Substitutions in a nanobody directed at Archaeoglobus rubrerythrin

The nanobody covered a patch of rubrerythrin (Rr1) from Archaeoglobus made up of the amino terminus and first helix, a largely acidic loop, and the ends of neighbouring helices. Nothing was tested at the bench: all structures and all effects on binding were computed.

The target sequence was: METPKNLLKGYIGESLAISRYQIYSSIAEAEKFIYVAKYFREVIENEKKHAEIFANLIKKLDIEPSEVEVKAPIKFGTTAENLRYAVEGEKWEAEEFYPSTAEVAEKEGFKEVAERFRALTKVEFSHQRKFAKLLELIENDQMFKRDEEVEWMCLVCGYTEKGKEPPKVCPNCGAMYYHFVSKDILAY

The starting nanobody, of 125 residues, was: EVQLVESGGGLVEAGGSLRLSCVASGLTSSKYFMAWFRQVPGQEREFVSHIIPRGGTTYYADSVKGRFTISRDNAKNAMYLQMNELKPDDTAVYYCAANVFTPGSSRSGRGQSFWGQGTQVTVSS

Computed backbone of the complex, before any changes:
């Protein structure tokens, strides 16, 4: 049976994602991609819950600590490069790891585990889509500049303004332009 | 070398009972998953039942729930499947499987799945 090993791999993978995304968030903040830094922190909270779900299943099934082989894609770069690594990792989890491990869990009689892997597949697709959108915006120089007017929101104070660019300085709180996000990305 | 040996298969009339046994040898730990699978020629191997390493908690395929009971004796490294109210659809080769999660330097002891050779169960109508 492979499902007990796949639970250990899932726990390790979610735990590695937490560490990687903490570093990516710090780099994004230093490069003045404040919303990207914030989104990595939001995803970290999701990954913490995922790791807890795996830990609880490992305990419930009385899985003994053991050796498993895992991929360790520990790479760091610019925010664009880090978003690309995140997209690739989330894509692999959503398209390959969780769907295949869900099928194995079903065939091996681990029905609860199969349901969790299928639910996680949906979460990882959601993360992939948003990381990919943020990457697209950075690569097209559209994080802070658009072809059409959009609504910009200050992440510090909530001030909003329509325009092709955010205010250079927030009229309400004085935050610089890089503290703004377009509202269309918030809903994405 | 880890070996799993099934026994207790045979021919039985519909509504009858059989008890399968699986004895594991070559294990260095008592903490391992054990499971029963079955296979009809030309079909994929299907899950029947498994039991957690500690014992007590059991899981069953819907097709056998309420009729089959899995148990284990960790002192003997043995697992049992009590099969009651047998149906012709239960006719298959029954395999014992184990997952070993002991630390080790060899591939044979490192999170591997082991399978027995199987025991035939035939249920006549």
């Amino acid at each position: 049976m492979e499902t007990p090993k796949n639970l250990l791999k899932g726990y390790i993978g979610e735990s590695l994602a937490i560490s990687r995304y903490q570093i990516y968030s710090s780099i994004a903040e230093a490069e003045k991609f404040i919303y990207v830094a914030k989104y990595f922190r939001e995803v970290i909270e999701n990954e913490k819950k995922h790791a807890e779900i795996f830990a609880n299943l490992i305990k419930k099934l009385d899985i003994e600590p053991s050796e498993v082989e895992v991929k360790a894609p520990i790479k760091f770069g610019t925010t664009a490069e880090n978003l690309r690594y995140a997209v690739e990792g989330e894509k692999w989890e959503a398209e390959e790891f969780y769907p295949s491990t869900a099928e194995v869990a079903e065939k091996e009689g681990f029905k609860e585990v199969a349901e969790r892997f299928r639910a996680l597949t949906k979460v990882e697709f959601s993360h992939q889509r948003k990381f990919a959108k943020l990457l697209e915006l950075i690569e097209n120089d559209q994080m802070f500049k658009r072809d059409e007017e959009v609504e910009w929101m200050c992440l510090v104070c909530g001030y909003t303004e329509k325009g092709k660019e955010p205010p250079k300085v927030c009229p309400n709180c004085g935050a610089m332009y890089y503290h703004f996000v377009s509202k269309d990305i918030l809903a994405y | 070398e880890v070996q799993l040996v099934e026994s207790g298969g045979g021919l039985v009339e519909a509504g009858g009972s059989l008890r399968l046994s699986c004895v594991a040898s070559g294990l260095t730990s008592s903490k391992y998953f054990m499971a029963w699978f079955r296979q009809v020629p030309g079909q994929e191997r299907e899950f029947v039942s498994h039991i957690i390493p500690r014992g007590g908690t059991t899981y069953y395929a819907d097709s056998v729930k309420g009729r089959f009971t899995i148990s284990r004796d960790n002192a003997k490294n043995a697992m049992y499947l009590q099969m009651n109210e047998l149906k012709p659809d239960d006719t298959a080769v029954y395999y014992c499987a184990a997952n070993v999660f002991t630390p080790g330097s060899s591939r044979s002891g490192r999170g591997q799945s082991f399978w027995g050779q199987g025991t035939q169960v035939t249920v006549s109508s």

Residues are numbered sequentially along each chain, without an antibody numbering scheme. In each round a script altered the best design so far, called the reference, and the variant was compared with it.

Round 1 substituted G to L at position 55, in CDR2, where the glycine had no persistent contact with the target. The variant's predicted grip was no tighter or looser than before, and the reference stood. The leucine reached target D62, but binder I52 left that residue and binder Y59 left target L61, so the gain may have been cancelled.

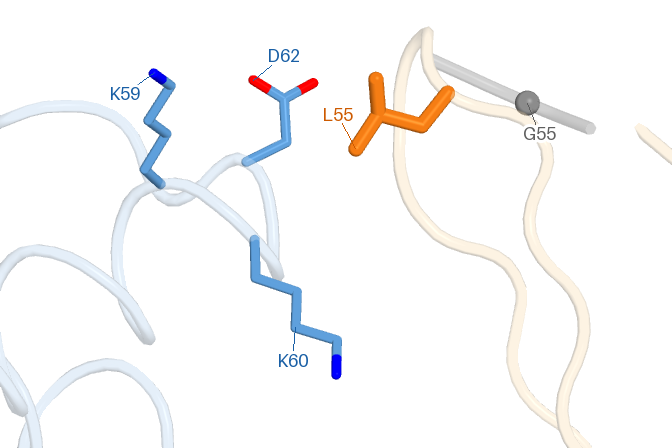
G to L at position 55 near target K59, K60 and D62, with the old binder laid onto the new pose, the old residue gray, the new one orange and the target's residues blue. The close-ups each come from a single predicted structure, whose polar contacts are dashed; only those that persist from model to model count as bonds in the text.

Round 2 combined F to I at position 33, in CDR1, with G to L at position 111 and S to T at position 113, in CDR3. F33 had lain against target M1, P4, L61, I63 and F110, while G111 had hydrogen-bonded through its backbone to target K5, and S113 to the backbone of target M1. The set strengthened the modelled interaction and became the reference. I33 retained only M1 and F110, L111 rested against target K5 and S66, and T113 kept the bond to M1. The leucine may have filled space that glycine left empty, but no substitution could be credited individually.

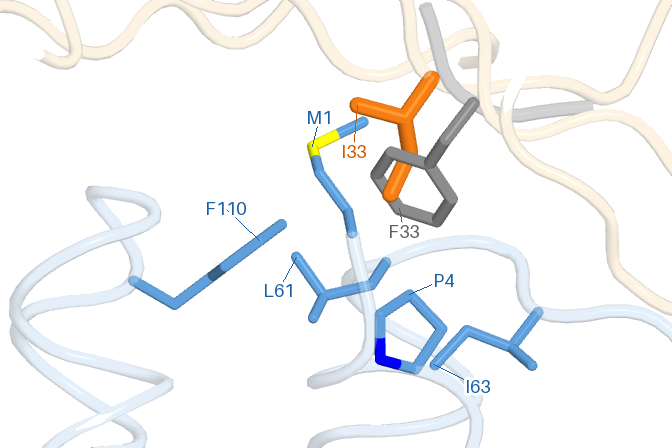
F to I at position 33, with target M1, P4, L61, I63 and F110.

Round 3 substituted T to A at position 113, removing the hydroxyl that bonded to the backbone of target M1. The variant was predicted to associate less readily than the reference and was discarded. Alanine only grazed M1, and binder G109 lost its backbone bond to target E67. The small side chain probably offered nothing in place of the hydrogen bond.

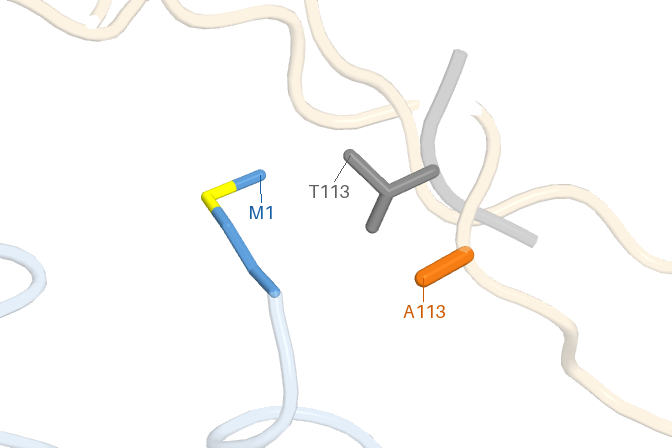
T to A at position 113, with target M1.

Round 4 substituted G to S at position 109, a CDR3 residue whose backbone bonded to that of target E67. Computed binding was flat, leaving the reference in place. Serine kept that bond and added one to the backbone of target P65, while binder L111 lost contact with target S66, apparently an even exchange.

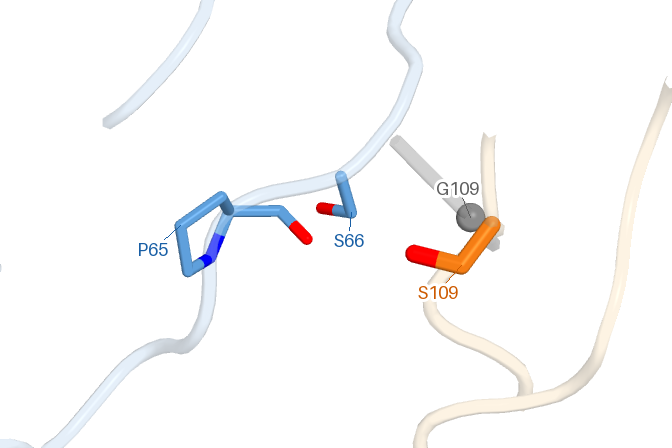
G to S at position 109, with target P65 and S66.

Round 5 substituted K to R at position 31, in CDR1, where the lysine lay against target E64 and formed a salt bridge with it. Predicted binding held steady, and the lysine was retained. Arginine touched both E64 and target D62 but made its salt bridge with D62, so it seemed to have traded one acidic partner for another.

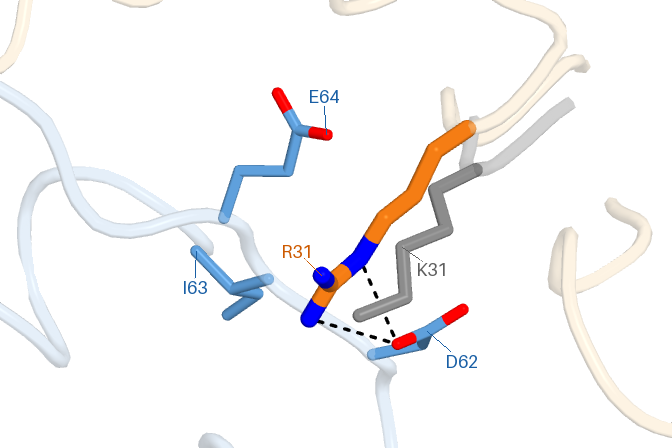
K to R at position 31, with target D62, I63 and E64.

Round 6 substituted T to F at position 113, again replacing the side chain bonded to target M1. In the model this made the binder neither tighter nor looser, and threonine stayed. The ring lay against M1, binder G109 gained a backbone bond to target P65, and binder L111 left target S66. Unlike alanine, phenylalanine may have been large enough to repay the lost hydrogen bond with nonpolar contact.

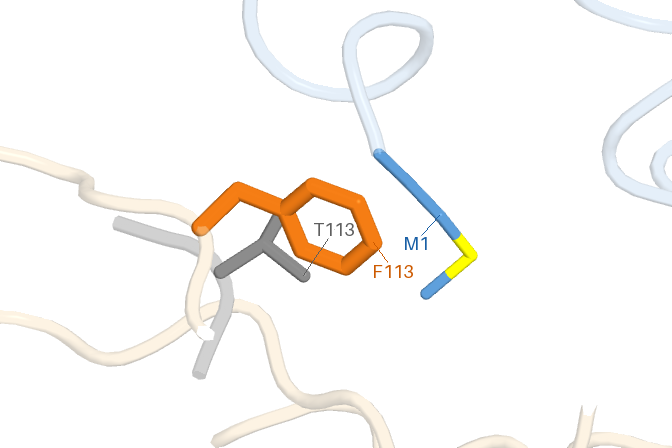
T to F at position 113, with target M1.

Round 7 combined three CDR3 substitutions: N to D at position 99, L to V at position 111 and T to S at position 113. N99 had touched target M1, L111 had touched target K5 and S66, and T113 had bonded to the M1 backbone. The predicted grip was far looser than before, and the set was dropped. The variant could not be placed reliably on the target, so no contacts explained the result. A new charge beside M1 and a shorter side chain at 111 were both plausible causes.

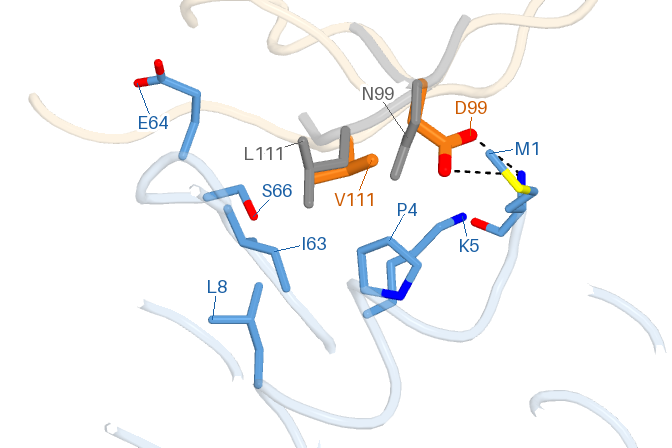
L to V at position 111 and N to D at position 99, with target M1, P4, K5, L8, I63, E64 and S66.

Round 8 substituted Y to T at position 59, in CDR2, where the tyrosine only brushed target K60. This left the computed interaction, and the reference, unchanged. Threonine was similarly marginal, skimming target G109, which suggested that the position contributed little.

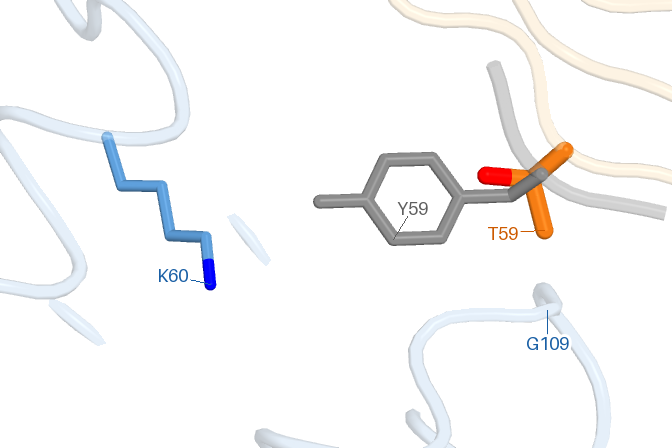
Y to T at position 59, with target K60 and G109.

Round 9 combined K to E at position 31, N to L at position 99 and G to H at position 109. The original residues had provided, respectively, the salt bridge to target E64, contact with target M1 and the backbone bond to target E67. The variant was predicted to associate far less readily and was rejected. No trustworthy binding geometry emerged. Glutamate may have been repelled by the acidic loop, but its effect could not be separated from those of the other substitutions.

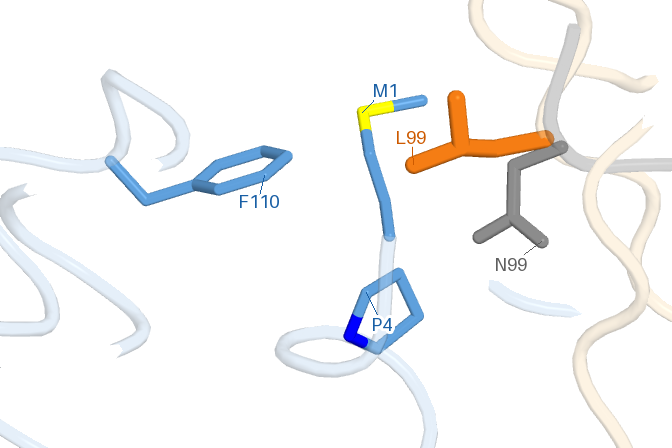
N to L at position 99 near target M1, P4 and F110, with the variant laid onto the earlier design's pose.

Round 10 substituted L to F at position 111, where leucine rested against target K5 and S66. Modelled binding went down, and leucine was kept. Phenylalanine touched target P4, K5, I63 and S66, and its backbone bonded to S66. These wider contacts did not explain the decline, although the rigid ring may have fitted less comfortably between helix and loop.

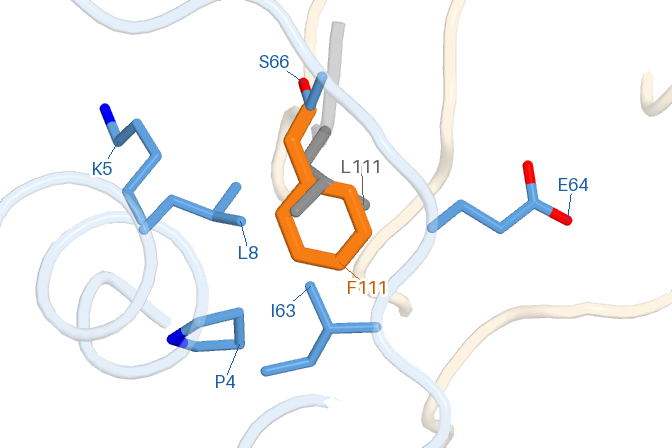
L to F at position 111, with target P4, K5, L8, I63, E64 and S66.

Round 11 substituted G to N at position 109, the glycine paired with the backbone of target E67. Predicted binding held steady, so the reference remained. Asparagine preserved that pairing and bonded to target P65 through both backbone and side chain. Binder F101 and S105 also gained contacts, but binder I33 left target F110 and binder L111 left target S66. As with serine, gains and losses appeared to balance.

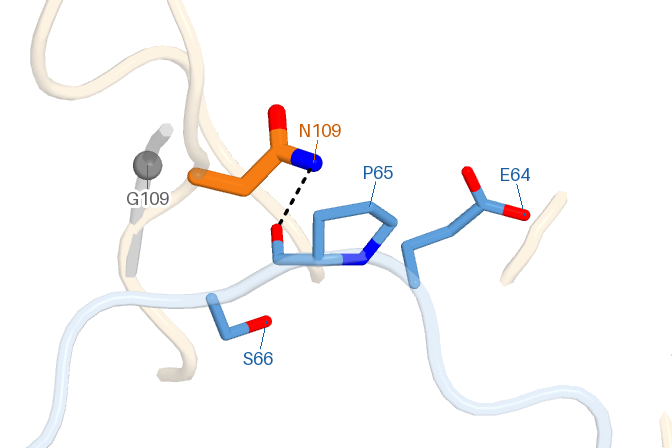
G to N at position 109, with target E64, P65 and S66.

Round 12 substituted N to D at position 99 alone, at the residue adjoining target M1. The result was a looser binder in the prediction, and it was not carried forward. Aspartate still touched M1 and hydrogen-bonded to its backbone, so lost contacts were not the explanation; partly burying a charge may have been costly. The decline was smaller than in round 7, implying that the accompanying substitutions had also mattered there.

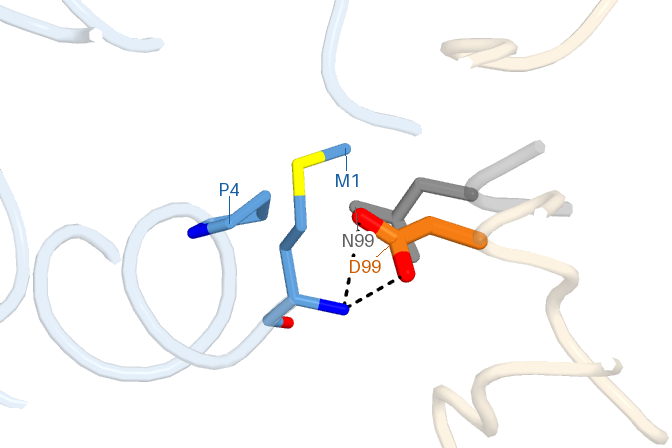
N to D at position 99, with target M1 and P4.

Round 13 substituted F to A at position 101, in CDR3, where the ring lay against target E64 in the reference. The predicted grip was tighter than before, and the variant became the reference. Alanine made only glancing contact with target E64, P65 and S66, and binder L111 lost S66. Added contact therefore could not account for the gain. The bulky ring may instead have crowded this polar loop.

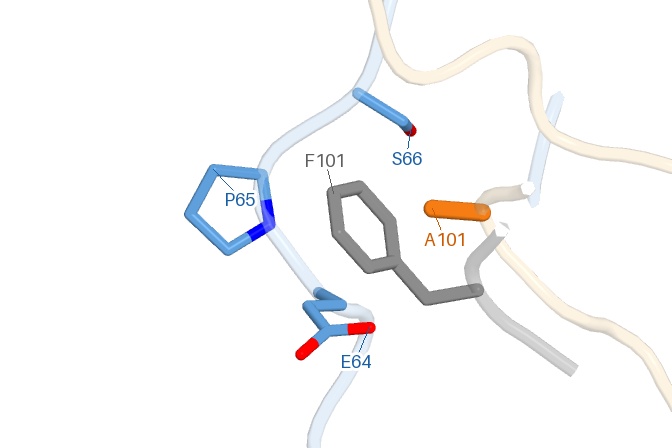
F to A at position 101, with target E64, P65 and S66.

Round 14 combined I to V at position 52, G to N at position 109 and R to E at position 110. I52 had touched target L61, binder G109 had bonded to the backbone of target E67, and R110 had only grazed E67. Together they left the modelled interaction unchanged and were not adopted. Each new residue behaved much like its predecessor, while binder L111 gained contacts and binder N99 left target M1. The charge reversal was perhaps tolerated because position 110 was so loosely engaged.

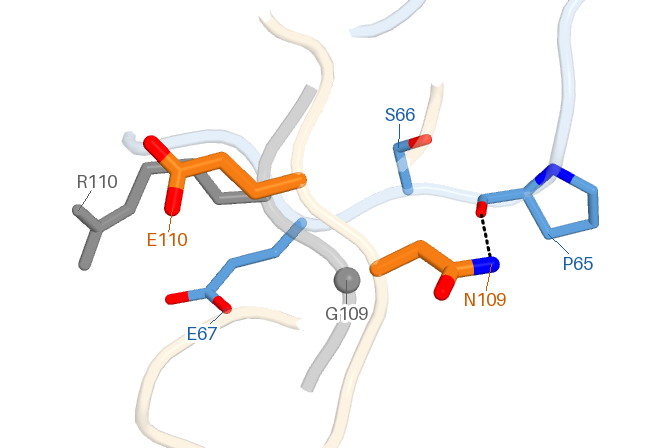
G to N at position 109 and R to E at position 110, with target P65, S66 and E67.

Round 15 repeated K to R at position 31, where the lysine now touched target E64 without a salt bridge. The variant was predicted to associate more readily and became the reference. Arginine contacted target D62 and E64 and formed a salt bridge with D62, while binder A101 settled against E64 and bonded to it through its backbone. The contrast with round 5 suggested that, with alanine at 101, arginine added a salt bridge where earlier it had merely exchanged one.

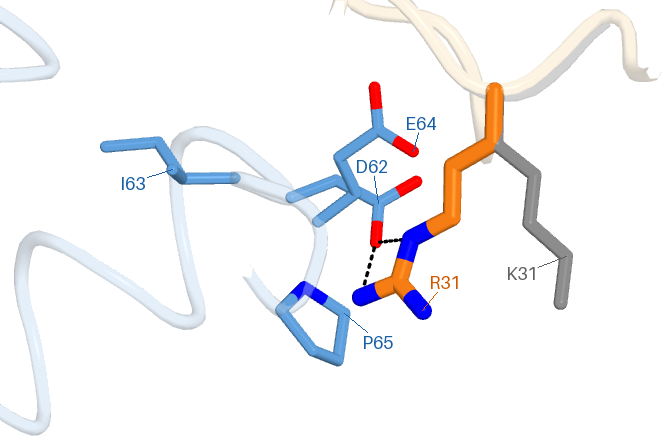
K to R at position 31, with target D62, I63, E64 and P65.

Round 16 combined G to L at position 55, S to R at position 108 and G to S at position 109. G55 had lacked a lasting contact, S108 had brushed target E67, and binder G109 had bonded to the E67 backbone. Computed binding was flat, and the reference stood. L55 reached target D62, R108 lay against E67, and S109 kept the backbone bond. Binder S29, R31 and N99 gained contacts, but losses at binder P53 and A101 may have offset them.

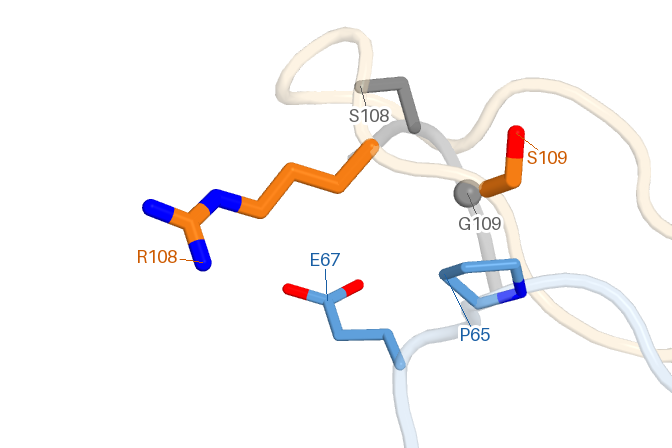
G to S at position 109 and S to R at position 108, with target P65 and E67.

Round 17 substituted S to R at position 108 alone, where serine made slight contact with target E67. Predicted binding held steady, and serine was retained. Arginine skimmed target P65 and E67 without forming a salt bridge. Binder S106 gained a hydrogen bond to E67, while binder A101 lost its bond to target E64 and its contact with S66. A positive charge near the acidic loop was apparently not sufficient by itself.

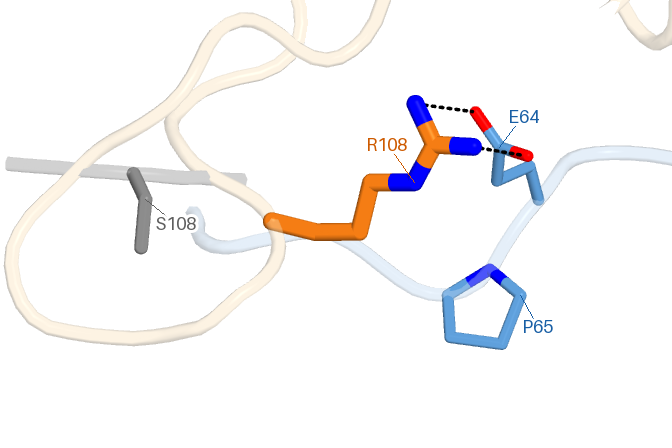
S to R at position 108 near target E64 and P65, with the old binder laid onto the new pose.

The best design overall was that of round 15, carrying R31, I33, A101, L111 and T113. It was predicted to bind far better than the starting nanobody, with moderate confidence in the modelled interface.

Its sequence was: EVQLVESGGGLVEAGGSLRLSCVASGLTSSRYIMAWFRQVPGQEREFVSHIIPRGGTTYYADSVKGRFTISRDNAKNAMYLQMNELKPDDTAVYYCAANVATPGSSRSGRLQTFWGQGTQVTVSS

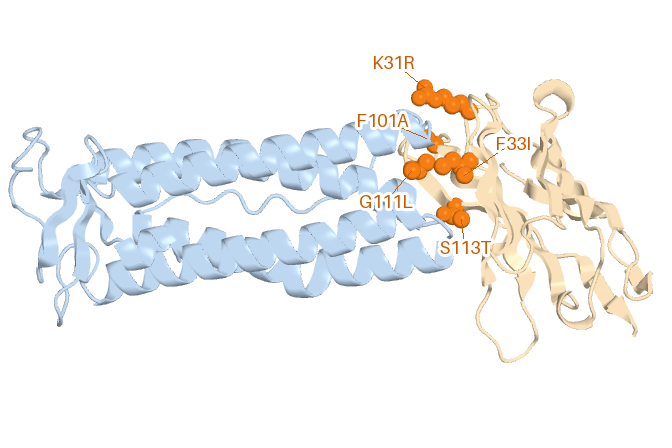
The whole final complex, with the target pale blue, the binder pale orange and the side chains that differ from the start as orange spheres.

The predictions favored a binder that enclosed target M1, using nonpolar side chains at 33, 35 and 37, neutral asparagine at 99, and a hydrogen-bonding threonine at 113, where phenylalanine was also tolerated. Along the acidic loop they favored arginine at 31, which joined binder R54 in pairing with target D62, together with a small residue at 101, leucine at 111 against target P4, K5 and S66, and backbone bonds to target E64 and E67. Binder F47 and H50 covered target E108 to F110, and binder E44 and D62 formed salt bridges with target K107 and K111, although none of these binder residues was varied.

The substitutions tried at binder positions 52, 55, 59, 108 and 110, and serine or asparagine at 109, brought no predicted benefit. The predictions argued against aspartate at 99, alanine at 113 and phenylalanine at 101 or 111, and both combinations that replaced N99 fared very poorly. On this surface, side chains of suitable size and well-placed charge appeared to matter more than additional contacts.